Mutations in a minibinder against a Vibrio DUF1330 protein

The target is a DUF1330 domain-containing protein from Vibrio.

Target sequence: MTTTYLYIQFKIEDKDAFREYAQRVPETMKIYGGKMIAFNKSPIALHGELSSEACVLQEWPSVNAAKQWQDSPEYAPLKKLRDEKAMSKVKIIPIPAMQ

Starting binder sequence: GLVKRKILREIKDDLAEYVERLVGKGLFDAMFVLHALFIDVDEEDEYIEVNPAYLKSLERAYEVFEKLIEKFGPASPSPLKALERLSKIIEENR

Predicted complex (target, then binder):
């Protein structure tokens, strides 16, 4: 099992829904060993072109743990809030730690 | 109701300073919550609307920080002052 980072890009669509999501999501992640470790609401590229979309970095003990969380009953209502109200253009990119 | 962004910015800064000094598991979670709660306090308009959804978010944040201070102590007067100001905003917009 290799520590895996999820690099997540998204556009914030509803600030109130995003605040609710942000306050509740860490508890659901902890159940499966995950934690939020970085957030940038408006990244600026040091090189190349980048959208002004927000991004987060999450840390997981494995890609399987992250998948278990994504499909979990604990996350399900927040996943719905994410997709229906809080965010759009969600991209989730797993990046395993180098061994 | 309407609240001055400057006041929320000052509360955010005091609570962020407190979280940065804490040792323990809650540092990233609390910091993420603060960034989300105060995502637009640096915008140009002098006031921000505290609607019922935002009020609920502020109440939840107050409870989180109250528990952190109870558990770890305030380290300085600033997080206590920030919570007092936050409590006032919550009551005035209830």
């Amino acid at each position: 099992m290799t520590t895996t980072y999820l690099y997540i890009q998204f556009k914030i669509e509803d600030k109130d829904a995003f605040r609710e999501y942000a306050q509740r999501v860490p508890e659901t992640m902890k159940i499966y060993g995950g934690k939020m470790i970085a957030f940038n609401k408006s990244p600026i590229a040091l090189h190349g072109e980048l959208s002004s979309e927000a991004c987060v970095l999450q840390e997981w003990p494995s890609v399987n743990a992250a998948k278990q969380w994504q499909d979990s009953p604990e996350y399900a209502p927040l996943k719905k809030l994410r997709d229906e109200k809080a965010m759009s253009k969600v991209k989730i990119i797993p990046i395993p730690a180098m061994q | 109701g309407l609240v001055k962004r400057k006041i929320l910015r000052e509360i955010k800064d005091d609570l962020a300073e407190y979280v940065e000094r804490l040792v323990g598991k809650g540092l990233f979670d609390a910091m993420f919550v603060l960034h989300a709660l105060f995502i637009d306090v640096d915008e140009e308009d002098e006031y921000i609307e505290v609607n019922p959804a935002y009020l609920k978010s502020l109440e939840r944040a107050y409870e989180v920080f109250e528990k952190l201070i109870e558990k770890f102590g305030p380290a300085s007067p600033s997080p206590l002052k920030a919570l007092e100001r936050l409590s006032k905003i919550i009551e005035e917009n209830r």

All structures and binding effects here are computed predictions, and none has been measured.

The first variant is L37T, in helix 2 of the binder, where L37 makes a backbone hydrogen bond with target R19. Relative to the starting design, predicted binding improves. T37 keeps that bond and adds one to target Q23, while binder N51 loses its hydrogen bond to target D16. A small polar side chain seems to suit this spot. The variant becomes the template, the best design so far and the base for further mutations.

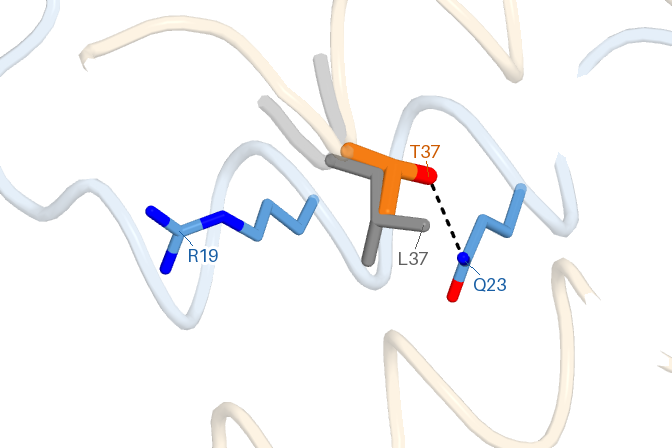
L37T beside target R19 and Q23, with the old side chain gray, the new one orange and target residues blue. In every panel, a dashed line is a polar contact in that particular model; the text follows the consensus of the predictions, so the two can differ.

T37V replaces the threonine bonded to target R19 and Q23 with a nonpolar residue of similar shape. The mutation is expected to leave affinity intact. V37 retains the backbone bond and rests against Q23 without hydrogen bonding to it. This suggests that the earlier gain owes more to a compact, beta-branched shape than to the hydroxyl. The template keeps T37.

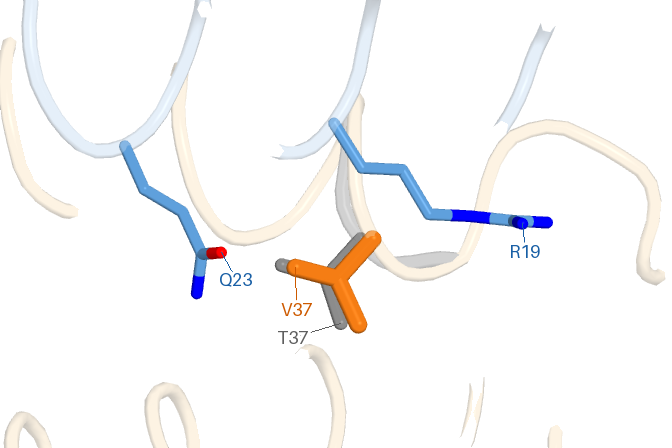
T37V with target R19 and Q23.

A36L enlarges a helix 2 alanine that sits against target F18. Applied to this binder, it is predicted to be severely detrimental to binding. The variant cannot be placed on the target with confidence, so there are no new contacts to read. Most likely the helix lies too close to F18 to admit a leucine. A36 stays.

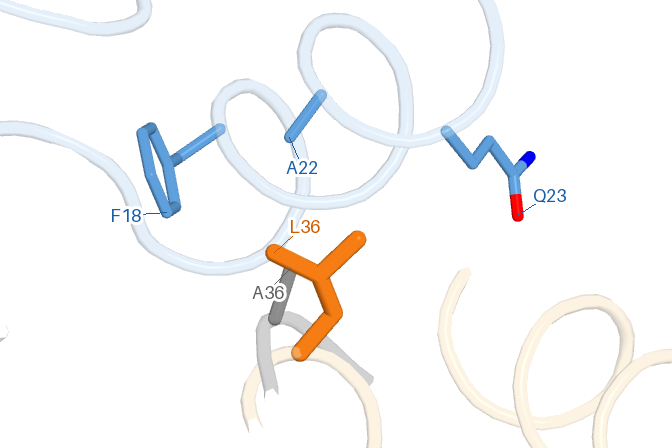
A36L with target F18, A22 and Q23.

E43D shortens a binder loop residue that forms a salt bridge with target K15. In the model, the mutation appears to be neutral. D43 makes the same bridge, so either length of acid seems able to reach the flexible lysine. The template keeps E43.

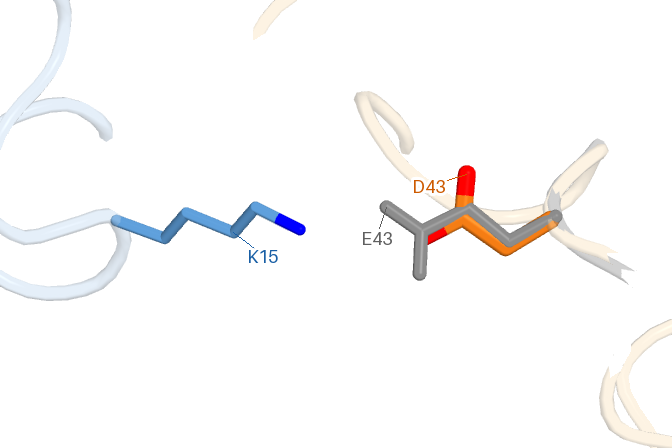
E43D with target K15.

V33I adds a carbon to a helix 2 valine in contact with target Q23. Judged against the template, it confers improved predicted binding. I33 still meets Q23 and also reaches target P26, although binder F32 loses touch with target F18. The larger side chain probably fills the space against the target helix more fully. I33 joins the template.

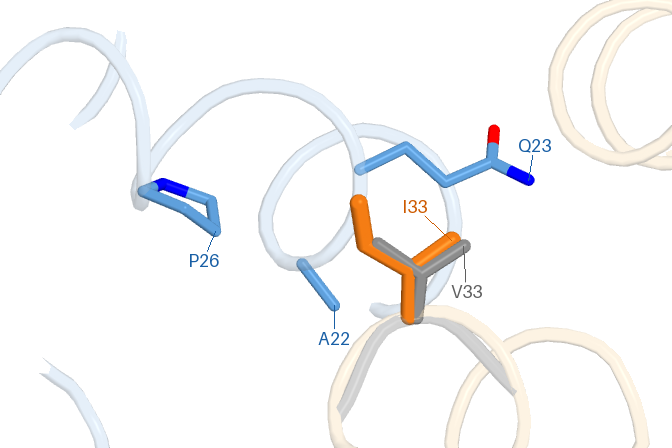
V33I with target A22, Q23 and P26.

H35Q/I39F changes two helix 2 positions. Binder H35 lies against target F39, while binder I39 touches target F18 and K41 and has a backbone hydrogen bond with K41. Relative to the template, computed binding improves. Q35 keeps the histidine's contact. Binder F39 lacks the backbone bond but spreads across target I12, K15, F18, R19, F39 and K41. Binder R5 also ends up near target K15, a potentially repulsive pairing. A ring settling among nonpolar groups and the carbon stems of basic residues is a plausible source of the gain, but neither mutation is tested alone. Both are carried forward.

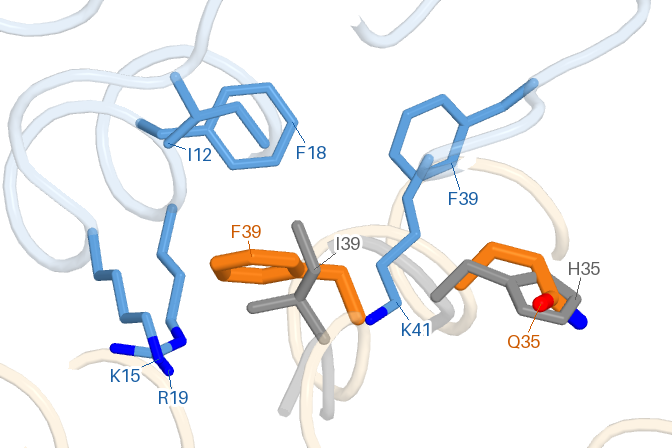
H35Q/I39F with target I12, K15, F18, R19, F39 and K41.

R21F/I48D alters binder R21, which is in helix 1 and has no lasting target contact, and binder I48, which is in strand 2 and grazes target R19. The pair is expected to lower affinity sharply. Neither new residue holds a contact with the target, and binder F28 separates from target K35. These small shifts hardly explain so large a drop. Disturbance of the binder's own fold by either mutation is one possibility. The template is unchanged.

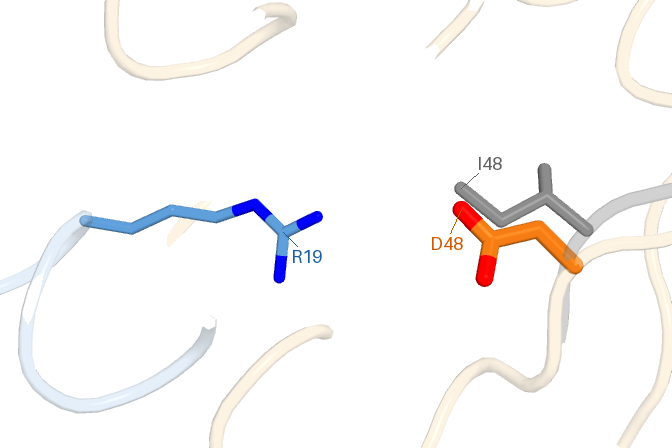
I48D with target R19.

E43D/R60K makes two swaps that preserve charge. In the current template, E43 forms salt bridges with target K15 and K41, and R60 in helix 3 leans on target Q23. Applied to this binder, the pair is predicted to be neutral for binding. D43 bridges only to K41, and K60 still meets Q23. The loop's bridge to K15 therefore looks dispensable, perhaps because binder D40 also pairs with that lysine. Neither mutation is kept.

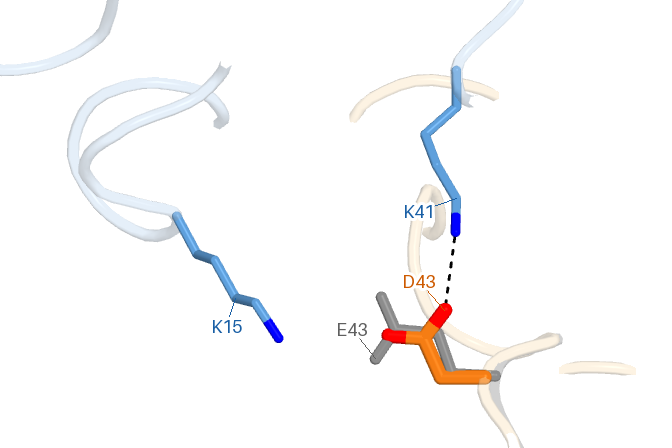
E43D with target K15 and K41.

I48D/R60K combines mutations at the isoleucine that brushes target R19 and the arginine beside target Q23. By the prediction, the combination appears to be neutral. D48 has no persistent target contact, and K60 stays against Q23. Since aspartate is tolerated here, the earlier loss with R21F/I48D more likely stems from R21F, alone or in that pairing. The template stands.

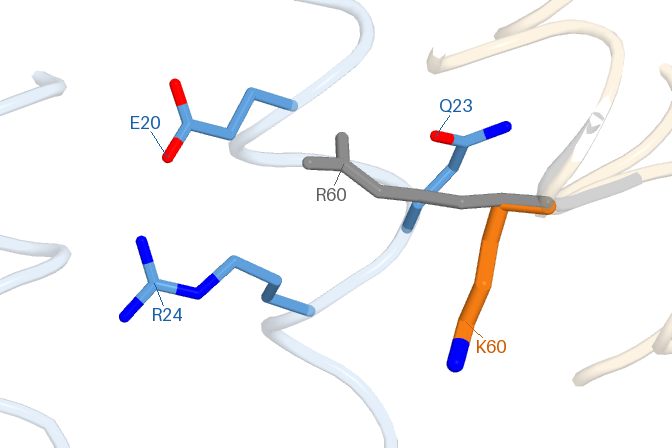
R60K with target E20, Q23 and R24.

R60K is now made alone, changing only the helix 3 residue that rests on target Q23. Judged against the template, it confers no change in modelled binding. Lysine preserves the contact, which suggests that either long basic side chain serves. It also makes it unlikely that K60 masks a cost of I48D in the previous variant. R60 remains.

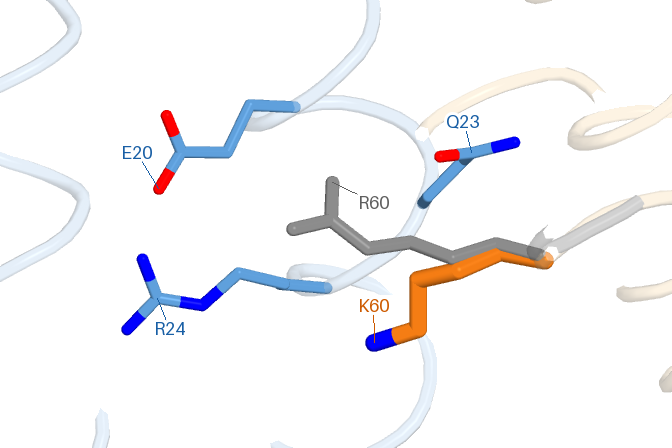
R60K alone, with target E20, Q23 and R24.

D29E lengthens a helix 2 aspartate that touches target P26. Relative to the template, predicted binding deteriorates. E29 keeps the P26 contact and gains a salt bridge with target K30, so the contacts do not account for the loss. An exposed bridge may repay too little for restraining a longer side chain and taking it partly out of water. D29 is retained.

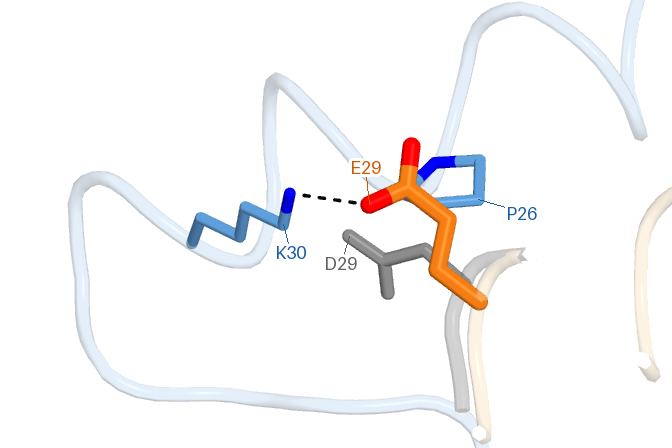
D29E with target P26 and K30.

F28M replaces a helix 2 ring that lies across K35 and I37 on a target strand. The mutation is expected to lower affinity. M28 holds I37 but not K35, while binder F39 gains a backbone hydrogen bond with target K41. A flat, rigid ring probably covers this stretch of strand better than a narrow, flexible chain. The template keeps F28.

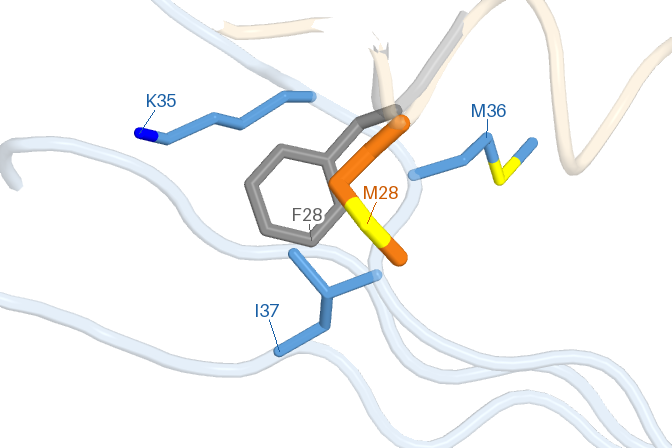
F28M with target K35, M36 and I37.

F32M/A61V changes binder F32, which reaches from helix 2 to target A22, P26, M36 and F39, and binder A61, which skims target Q23 from helix 3. Applied together, the mutations are predicted to be strongly detrimental to binding. M32 keeps the strand residues M36 and F39 but loses A22 and P26 on the target helix. V61 remains only marginally in touch with Q23. Losing a ring that spans helix and strand is a likely cause, though crowding by the valine cannot be excluded. Both are dropped.

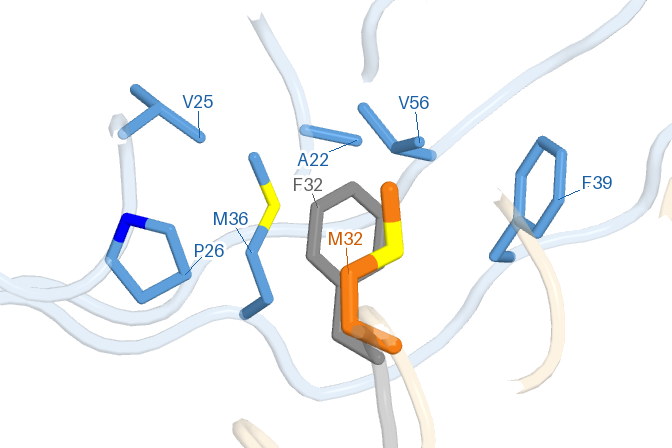
F32M with target A22, V25, P26, M36, F39 and V56.

Y54W enlarges a helix 3 aromatic residue that lies against target R19. In the model, it appears to compromise binding. W54 still meets R19, and binder R5 is no longer close to the like-charged target K15, so the contacts offer no explanation. The bulkier ring may fit less well, or the tyrosine hydroxyl may matter within the binder. Y54 stays.

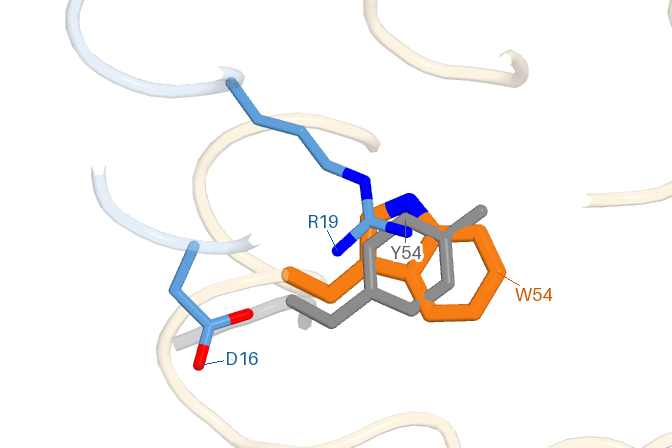
Y54W with target D16 and R19.

I33P puts proline in place of the helix 2 isoleucine, which in this template touches target Q23. Judged against the template, it confers greatly diminished predicted binding. P33 meets target A22, Q23 and P26, and binder F32 picks up target F18, V25 and V56. However, contacts break between binder F28 and target K35, binder D29 and target P26, and binder F39 and target R19. Proline cannot donate a helical backbone hydrogen bond, so it probably distorts the helix at a cost that the new contacts cannot offset. I33 is kept.

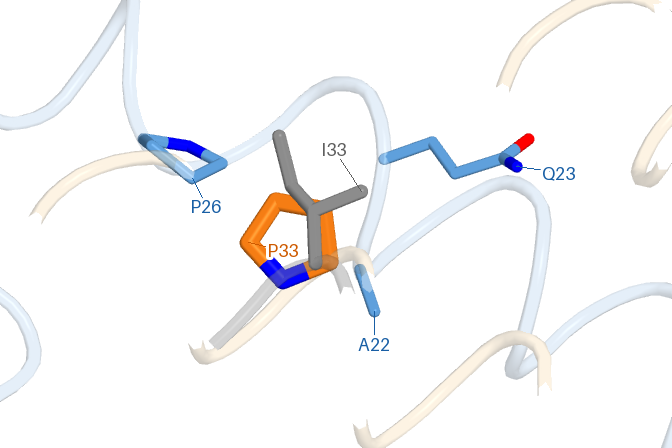
I33P with target A22, Q23 and P26.

F39Y adds a hydroxyl to the binder ring that sits among target I12, K15, F18, R19, F39 and K41. Relative to the template, computed binding deteriorates. Y39 loses R19, keeps the other neighbours and gains a backbone hydrogen bond with K41. The hydroxyl may be awkward to bury in this largely nonpolar setting, or it may shift the ring. The binder keeps F39.

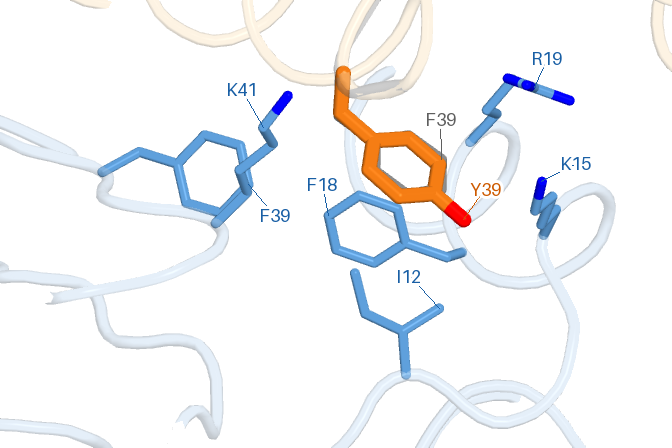
Binder F39Y with target I12, K15, F18, R19, F39 and K41.

The best design overall is V33I/H35Q/L37T/I39F. It is predicted to bind far better than the starting design, and its interface is modelled with confidence.

Final binder sequence: GLVKRKILREIKDDLAEYVERLVGKGLFDAMFILQATFFDVDEEDEYIEVNPAYLKSLERAYEVFEKLIEKFGPASPSPLKALERLSKIIEENR

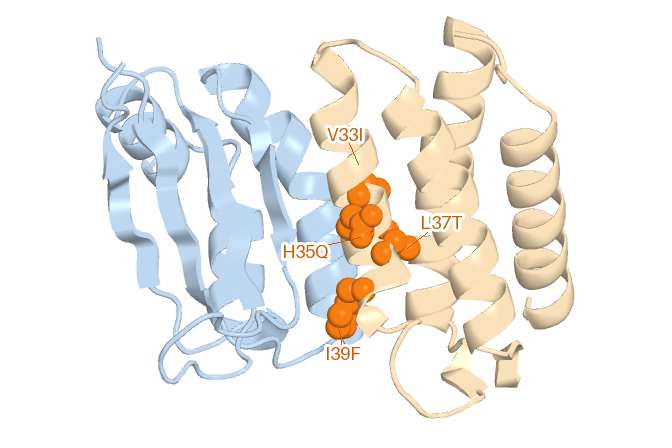
The final complex, with the target pale blue, the binder pale orange and the side chains that differ from the start as orange spheres.

The predictions favor a binder whose interface rests on an unbroken helix 2. They prefer phenylalanine at binder position 28 over target K35 and I37, and at position 39 in the site around target F18. Phenylalanine is probably also best at position 32, between the target's helix and strand, though that evidence comes from a double mutation. Position 36 appears to need a very small side chain. Facing target Q23, isoleucine suits position 33, and a compact threonine or valine suits position 37. Glutamine is accepted at position 35, with its own contribution unknown.

Around this core, the favored design pairs binder D40 with target K15 and R19, a contact no variant tests, and sets tyrosine at position 54 against R19. Either acid serves at binder position 43, and arginine or lysine at position 60. The predictions disfavor proline within helix 2, bulk at position 36, methionine in place of the interface rings, tyrosine at 39, tryptophan at 54 and glutamate at 29. They also suggest caution with R21F, away from the interface. Across these variants, close fit is a better guide to predicted binding than an added hydrogen bond or salt bridge.